The target is an ATP-binding protein from a Bacteroidota bacterium.

Target sequence: MEKKNSSVIRIALIGPESTAKSTLAEALAKYYNTVWVKEYSREYLSTLNRKYTLSDILTIAQQQLHQEKEALKNARSLLFADTELIISKVWCEDVFKTCPDWIMQQIPEYKYDLYLLTYPDLPWEHDAVRENPNRRMFFFDWYEKELKSIDAEYVIIKGEGDQRLENCITAIENFITHSKLKS

Starting minibinder sequence: MKFSFKETRRRLRAMSPGERAAYKAQVLRELQAEADALGGSEEDEDRRHRISIRADIVRNMLN

Co-folded model of the target and the binder:
Amino acid sequence: MEKKNSSVIRIALIGPESTAKSTLAEALAKYYNTVWVKEYSREYLSTLNRKYTLSDILTIAQQQLHQEKEALKNARSLLFADTELIISKVWCEDVFKTCPDWIMQQIPEYKYDLYLLTYPDLPWEHDAVRENPNRRMFFFDWYEKELKSIDAEYVIIKGEGDQRLENCITAIENFITHSKLKS
Amino acid sequence: MKFSFKETRRRLRAMSPGERAAYKAQVLRELQAEADALGGSEEDEDRRHRISIRADIVRNMLN
């Protein structure tokens, strides 16, 4: 994805597992009458009959980006991505102690206009695919560090139920109404 | 008056269905005037783009 003629503001949900990213992405897409991109990793891993490898994470990341590019064709003014490539980088580094160059290159080149970083203040869900409950703050801190390292625009999202969604809406509308140079 | 998503929704919510179209048209005209006052700088192009996003969201409010 290039920098020019981007009429769609791309907004990513990033955060530890069990922080309601998918629920929020879907609800935001409905609220703004646009599309969202579902996390591919859950579908991919649910059908895998072997232990996943670094190559599988790369395949997942490539498909996730492809699905987003396809979804952009149907987006109105906003697009919501349920997860993005920083999560893939952290996953690779946490499990395999390395990260494919392609993922590293795509993060700054396919940077989102706004990141909604979900805080781990919700109960753990037992259907998590790549993390465990003891390390949610560890991953949250790592994601925030990665966002800072690329000078990303991001807002931390806390709260439960409808308030969590309202907090996302507030963050998005502040971003749209104010300059990108929000400090 | 300066645009606000929250205030726009509040006013639309208080209106009859017949009044909402007229108010949206007023808000959209004000946004267009704001966009028309901008120049050609990169900063102004970004502002124009954000105004177009605001306009699209207003068009779809309370539909």

All structures and binding outcomes here are computed predictions, not measurements.

Q: Binder residue D56, on helix 3, forms a salt bridge with the target's R76, and it rests against and hydrogen-bonds to the target's S77. What does the replacement D56H do?

A: It is predicted to be damaging. H56 still lies against both residues and hydrogen-bonds to the target backbone at Y32 and R76, but the salt bridge is gone, and binder R50 loses some contacts too. A negative charge probably suits the neighbouring arginine better than a mostly neutral ring does.

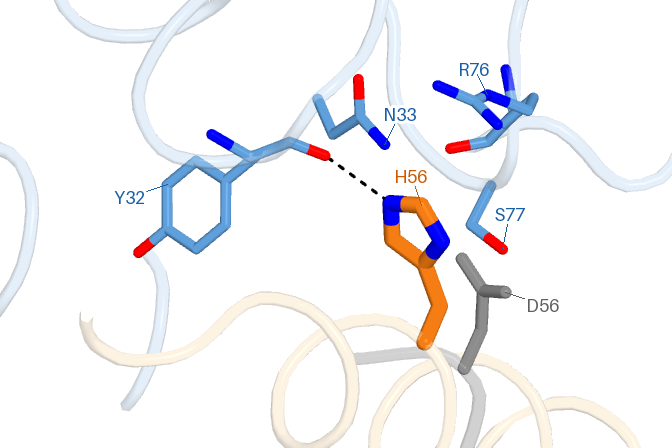
Binder replacement D56H, with the old side chain in gray, the new one in orange, and target residues Y32, N33, R76 and S77 in blue. Here and below, any dashes link polar atoms that lie close in one sampled model; only those that persist from model to model count as bonds in the text.

Q: Back in the starting design, I53 on helix 3 nestles against the target's I9, S77 and I176. How does I53F fare?

A: The predicted effect is strongly negative. The binder can no longer be placed reliably, so there are no new contacts to read. A rigid phenyl ring may be too bulky for the space between the target's isoleucines.

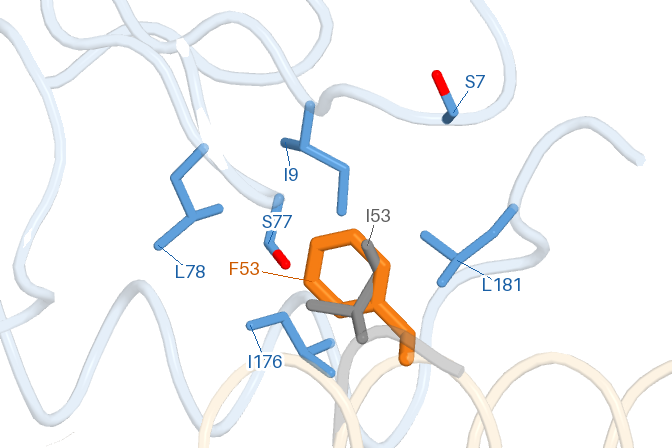
Binder replacement I53F among target residues including I9, S77 and I176.

Q: On binder helix 1, R9 lies against the target's Y31, hydrogen-bonds to it, and makes a salt bridge with the target's E173. What happens with R9E?

A: This design is predicted to be damaging, and its position on the target is uncertain. Reversing the charge likely turns an attraction to E173 into a repulsion.

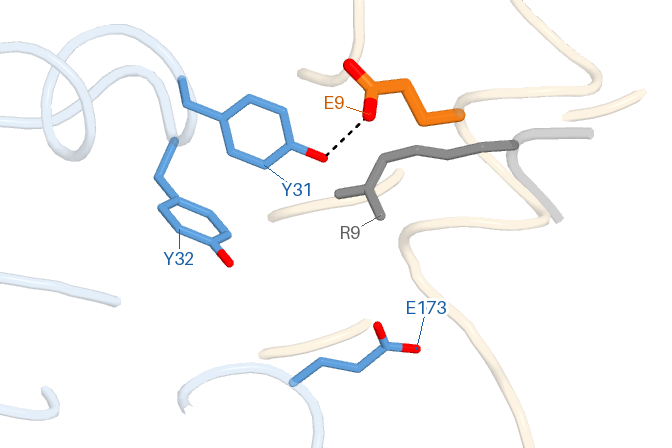
Binder replacement R9E beside target residues Y31, Y32 and E173.

Q: Nearby on helix 1, binder F5 presses against the target's E173 and I176. What comes of adding a hydroxyl with F5Y?

A: The replacement is predicted to be severely damaging, with no dependable model of the complex. Perhaps the ring sits too snugly to take an extra polar group, which needs both room and a hydrogen-bond partner.

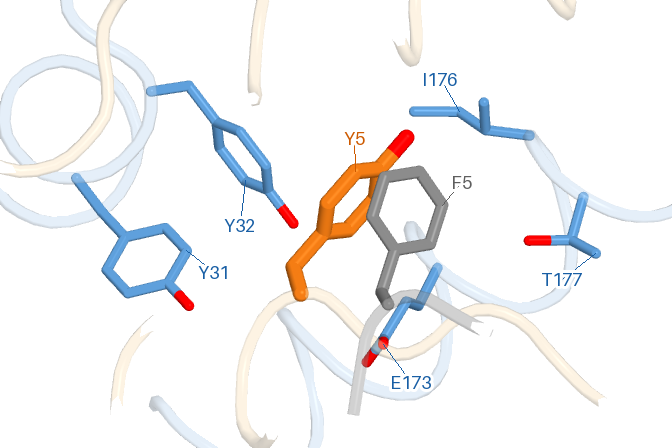
Binder replacement F5Y with target residues Y31, Y32, E173, I176 and T177.

Q: R50, on binder helix 3, hydrogen-bonds to the target backbone at F175 and H178 and leans on the target's K180. What does R50T change?

A: Its predicted effect is negative, and the binding arrangement is unresolved. Threonine is probably too short to reach the backbone at the end of the target's last helix.

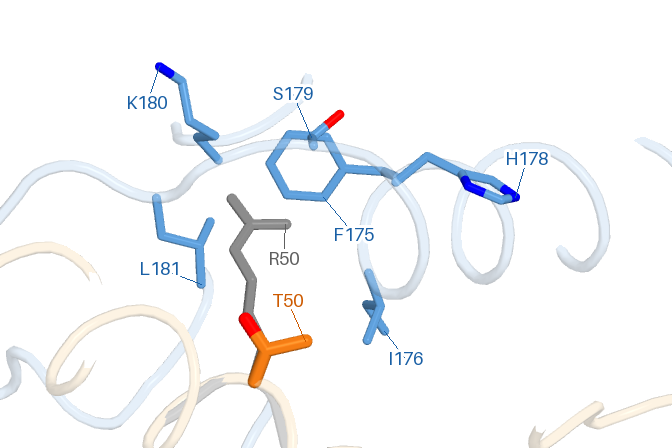
Binder replacement R50T near target residues including F175, H178 and K180.

Q: What if binder R9, the partner of the target's Y31 and E173, becomes aromatic through R9Y?

A: That is predicted to be damaging. Y9 still touches Y31, but the hydrogen bond and salt bridge disappear. Contacts shift elsewhere too: binder H49 and R50 each lose a hydrogen bond to the target backbone while meeting the target's L181. Together with R9E, this suggests that position 9 benefits from a positive charge facing E173.

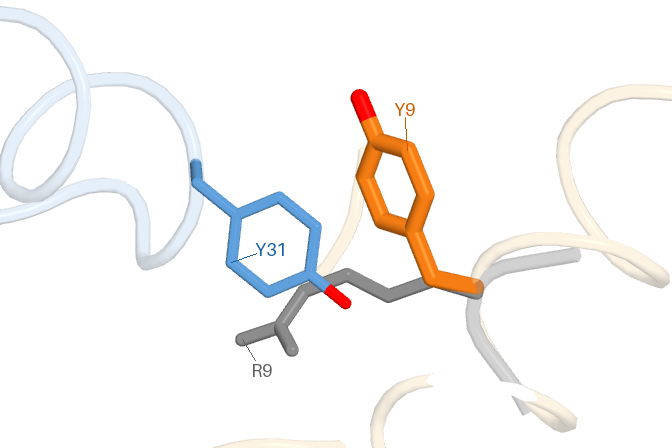
Binder replacement R9Y beside target Y31, with the old binder superimposed on the new pose.

Q: In the starting design, D46 on helix 3 only grazes the target's K180. How does D46Y turn out?

A: It is predicted to be advantageous, and this becomes the best design so far. Y46 hydrogen-bonds to the target's S179 and lies along S179, K180 and L181, in the loop after the last helix. Binder R50 also rearranges, trading the target's H178 and K180 for I9 and I176. The broad ring probably gives this loop a surface to settle on, which the small aspartate cannot offer.

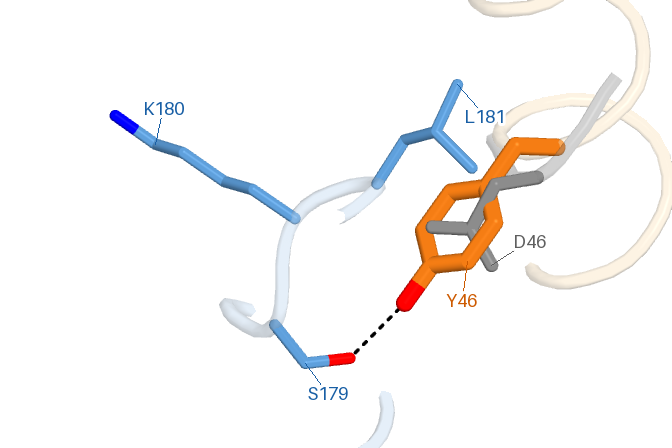
Binder replacement D46Y with target residues S179, K180 and L181.

Q: With Y46 in place, binder R50 contacts the target's I9, F175 and I176, with hydrogen bonds to S179 and the F175 backbone. Binder F5 still meets the target's E173 and I176. What do F5H and R50H do together?

A: The predicted effect is strongly negative, and no trustworthy placement emerges. The two replacements cannot be separated here, although F5H, like F5Y, brings polarity to a ring that sits against a hydrophobic side chain.

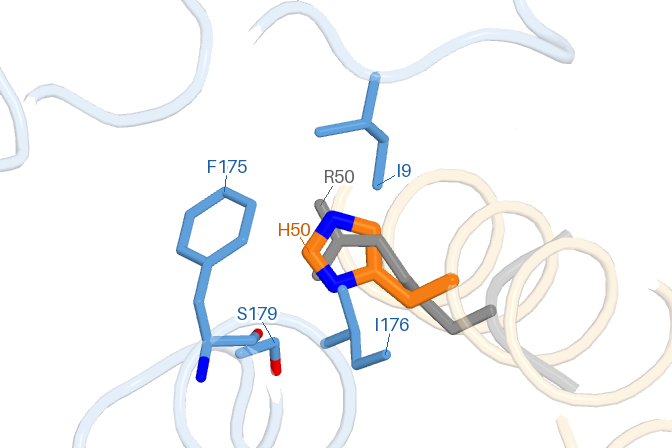
Binder replacement R50H with target residues I9, F175, I176 and S179.

Q: Binder H49, on helix 3, touches the target's S7 and hydrogen-bonds to its backbone. What happens when H49Y is combined with F5Y, at the binder's contact with target E173 and I176?

A: The pair is predicted to be highly damaging, leaving the structure of the complex in doubt. F5Y does similar harm alone in the starting design and could account for this, so the result says little about H49Y.

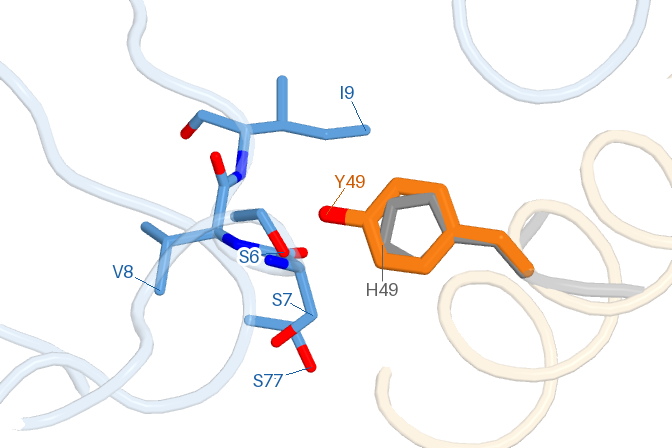
Binder replacement H49Y, overlaid on the earlier design's pose, near target residues S6, S7, V8, I9 and S77.

Q: P17, on binder helix 2, has no lasting contact with the target, while binder R50 engages the target's I9, F175, I176 and S179. How does a design with P17K and R50H fare?

A: The predicted effect is positive, and both replacements join Y46 in the best design so far. H50 keeps the same target partners, with its backbone hydrogen bond moving from F175 to I176. At the target's L181, a contact from binder E42 gives way to a backbone hydrogen bond from binder E43. K17 makes no steady contact, so any contribution is presumably indirect, perhaps through helix 2 itself. Neither replacement can take the credit alone, but the result makes F5H the likelier culprit in the earlier pairing with R50H.

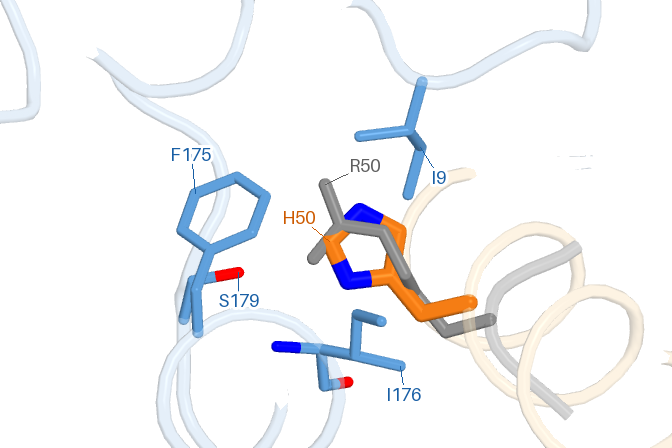
Binder replacement R50H beside the target's I9, F175, I176 and S179.

Q: On helix 3, binder E43 now hydrogen-bonds to the backbone of target L181, and binder I53 still sits against the target's I9, S77 and I176. What follows from E43I with I53F?

A: This design is predicted to be very damaging, and its contacts cannot be assigned with confidence. The outcome echoes I53F alone, so crowding at position 53 is a plausible cause, and the role of E43I remains open.

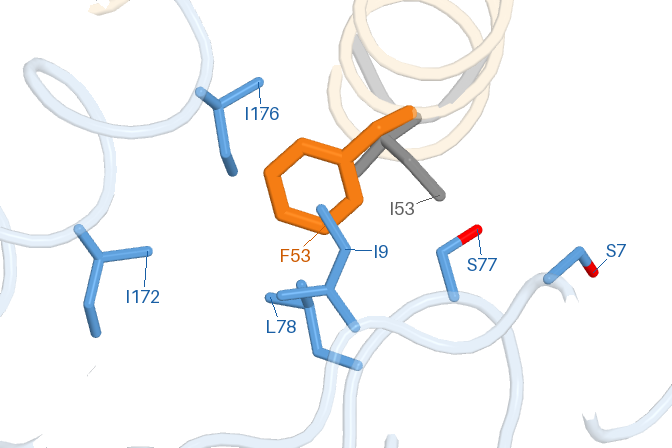
Binder replacement I53F, overlaid on the earlier design's pose, among target residues including I9, S77, I172 and I176.

Q: R54, on binder helix 3, rests on the target's I176 without forming a salt bridge. What is the effect of R54M?

A: It is predicted to be advantageous, so M54 is carried into the best design so far. Methionine keeps the I176 contact and extends to the target's T177. Binder R47 gains a hydrogen bond to the T177 backbone, while binder E43 loses its bond to target L181. A flexible, nonpolar chain likely covers this patch without the cost of holding a charge beside an isoleucine.

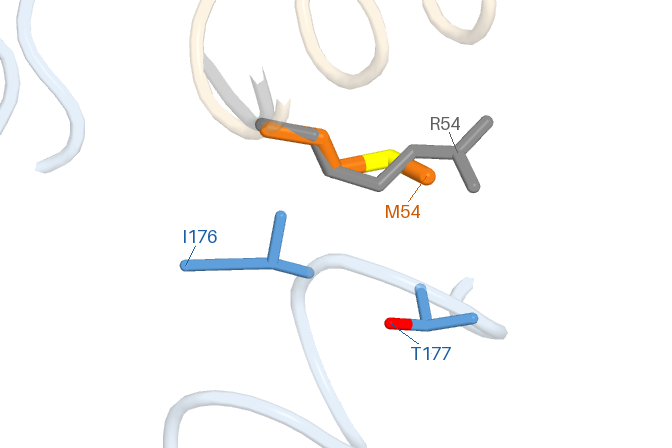
Binder replacement R54M with target residues I176 and T177.

Q: Binder Y46 lies along the target's S179, K180 and L181 and hydrogen-bonds to S179. Now that its neighbours have changed, what does restoring aspartate with Y46D do?

A: The predicted effect is negative. D46 makes only a glancing contact with K180, and binder H50 loses its contact with the target's I9 and its hydrogen bond to S179. The tyrosine seems both to cover the target loop and to help position H50.

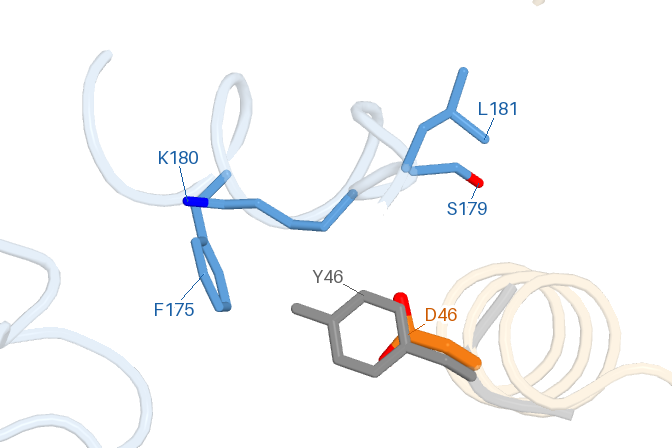
Binder replacement Y46D with target residues F175, S179, K180 and L181.

Q: And if binder Y46, on that same S179 to L181 stretch of the target, is replaced through Y46H?

A: Histidine is predicted to be tolerated, with essentially no change, and the best design so far keeps Y46. H46 hydrogen-bonds to the target's S179, including its backbone, and rests against K180 and L181. A flat ring with a polar group appears to be what the two residues usefully share.

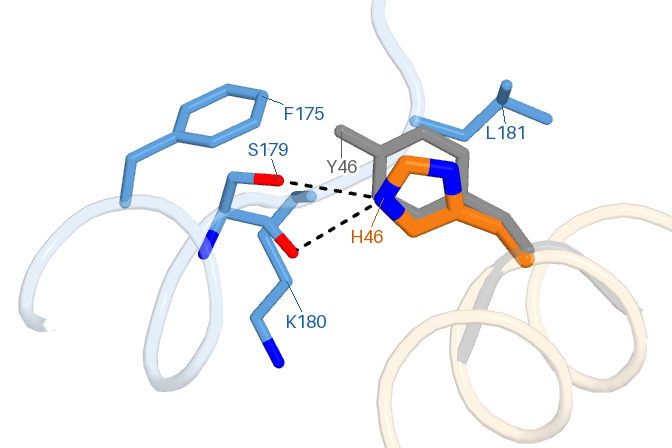
Binder replacement Y46H beside target residues F175, S179, K180 and L181.

Q: Y46R puts a long, positively charged chain where the binder's tyrosine meets target S179, K180 and L181. How does it compare?

A: It is predicted to be damaging. R46 gives up the loop contacts and merely brushes the target's F175, and new contacts from binder F3 and F5 to target T177 do not make up for this. With aspartate and arginine both falling short, the missing ring is a likelier explanation than the sign of the charge.

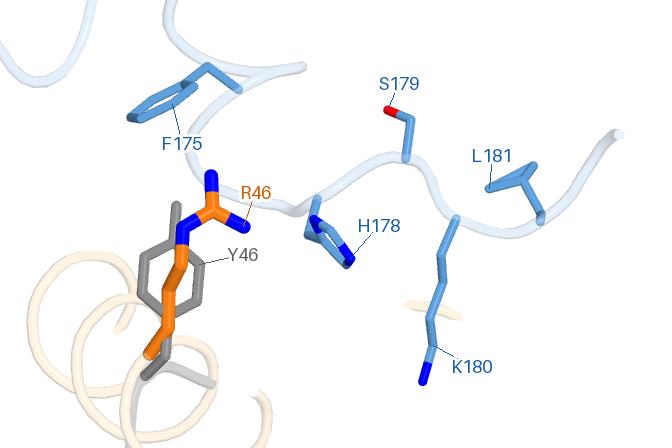
Binder replacement Y46R with target residues F175, H178, S179, K180 and L181.

Q: What does I53H do to the best design so far, in which binder I53 contacts the target's I9, S77 and I176?

A: A large negative effect is predicted, and the binder has no well-defined position. Histidine is flat and polar, probably a poor match in both shape and chemistry for a site lined by isoleucines.

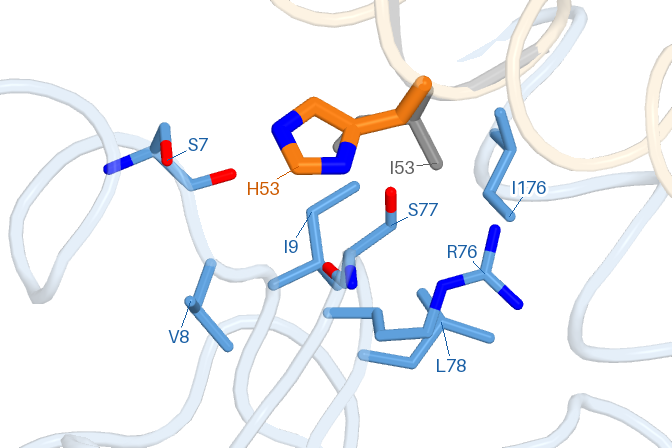
Binder replacement I53H, overlaid on the earlier design's pose, among target residues including I9, S77, L78 and I176.

Q: Binder E42, on helix 3, hardly reaches the target's L181. What happens when E42L accompanies I53Q, at the binder's contact with target I9, S77 and I176?

A: Together they are predicted to be severely damaging, and the modelled complex is too uncertain to interpret. Neither is tested alone, but placing a polar amide in the hydrophobic site of I53 seems a likelier cause than altering a residue at the rim.

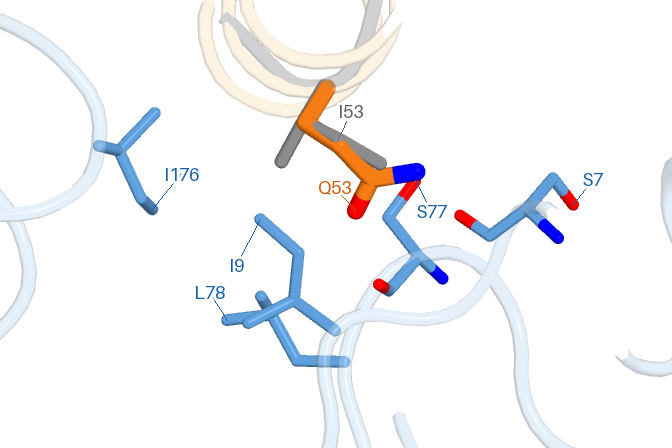
Binder replacement I53Q, overlaid on the earlier design's pose, with target residues S7, I9, S77, L78 and I176.

Q: Binder Y46 covers the target's S179, K180 and L181, and binder I53 meets its I9, S77 and I176. What is the outcome of Y46D plus I53M?

A: The predicted effect is strongly negative. D46 just skims the target's K180, and M53 keeps only the I9 contact. Binder H49 loses its hydrogen bond to the target's S7 backbone, and binder H50 comes away from the target's I9 and F175. Y46D alone does less harm to the same design, so I53M appears to add to the damage. Being hydrophobic may not be enough at position 53 without isoleucine's compact, branched shape.

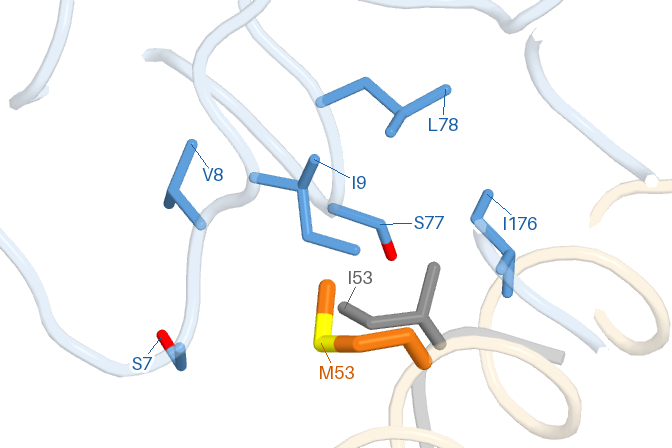
Binder replacement I53M with target residues S7, V8, I9, S77, L78 and I176.

The best design overall carries P17K, D46Y, R50H and R54M. Their combined predicted effect is strongly positive relative to the start, and the interface is modelled with confidence.

Final sequence: MKFSFKETRRRLRAMSKGERAAYKAQVLRELQAEADALGGSEEDEYRRHHISIMADIVRNMLN

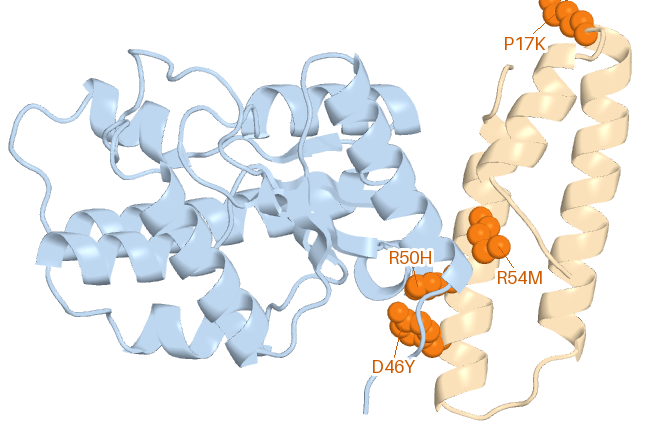
The whole final complex, with the target in pale blue, the binder in pale orange, and side chains that differ from the start as orange spheres.

For this target, the predictions favor a hydrophobic centre built around its I9 and I176. Binder I53 touches both, and every design that replaces it, whether with a ring, an amide or methionine, fares much worse. Binder F5 and M54 also gather around the target's I176. Position 5 appears to prefer a plain phenyl ring to a polar one, and position 54 does better with methionine than with arginine.

Along the end of the target's last helix and the loop beyond it, the predictions favor rings that can hydrogen-bond. Tyrosine or histidine at binder position 46 engages the target's S179, K180 and L181. Histidine also fits at binder position 50, though its benefit is seen only alongside P17K, and threonine there seems too short.

Around this centre, the predictions favor matched charges: binder R9 with target E173, and binder D56 with target R76. Binder R47, H49, I57 and N60 complete the modelled interface at the target's T177, S7, Y32 and R76 respectively, though none is tested alone. The changes to avoid are those that break either salt bridge, put aspartate or arginine in place of the ring at position 46, or add bulk or polarity at positions 5 and 53.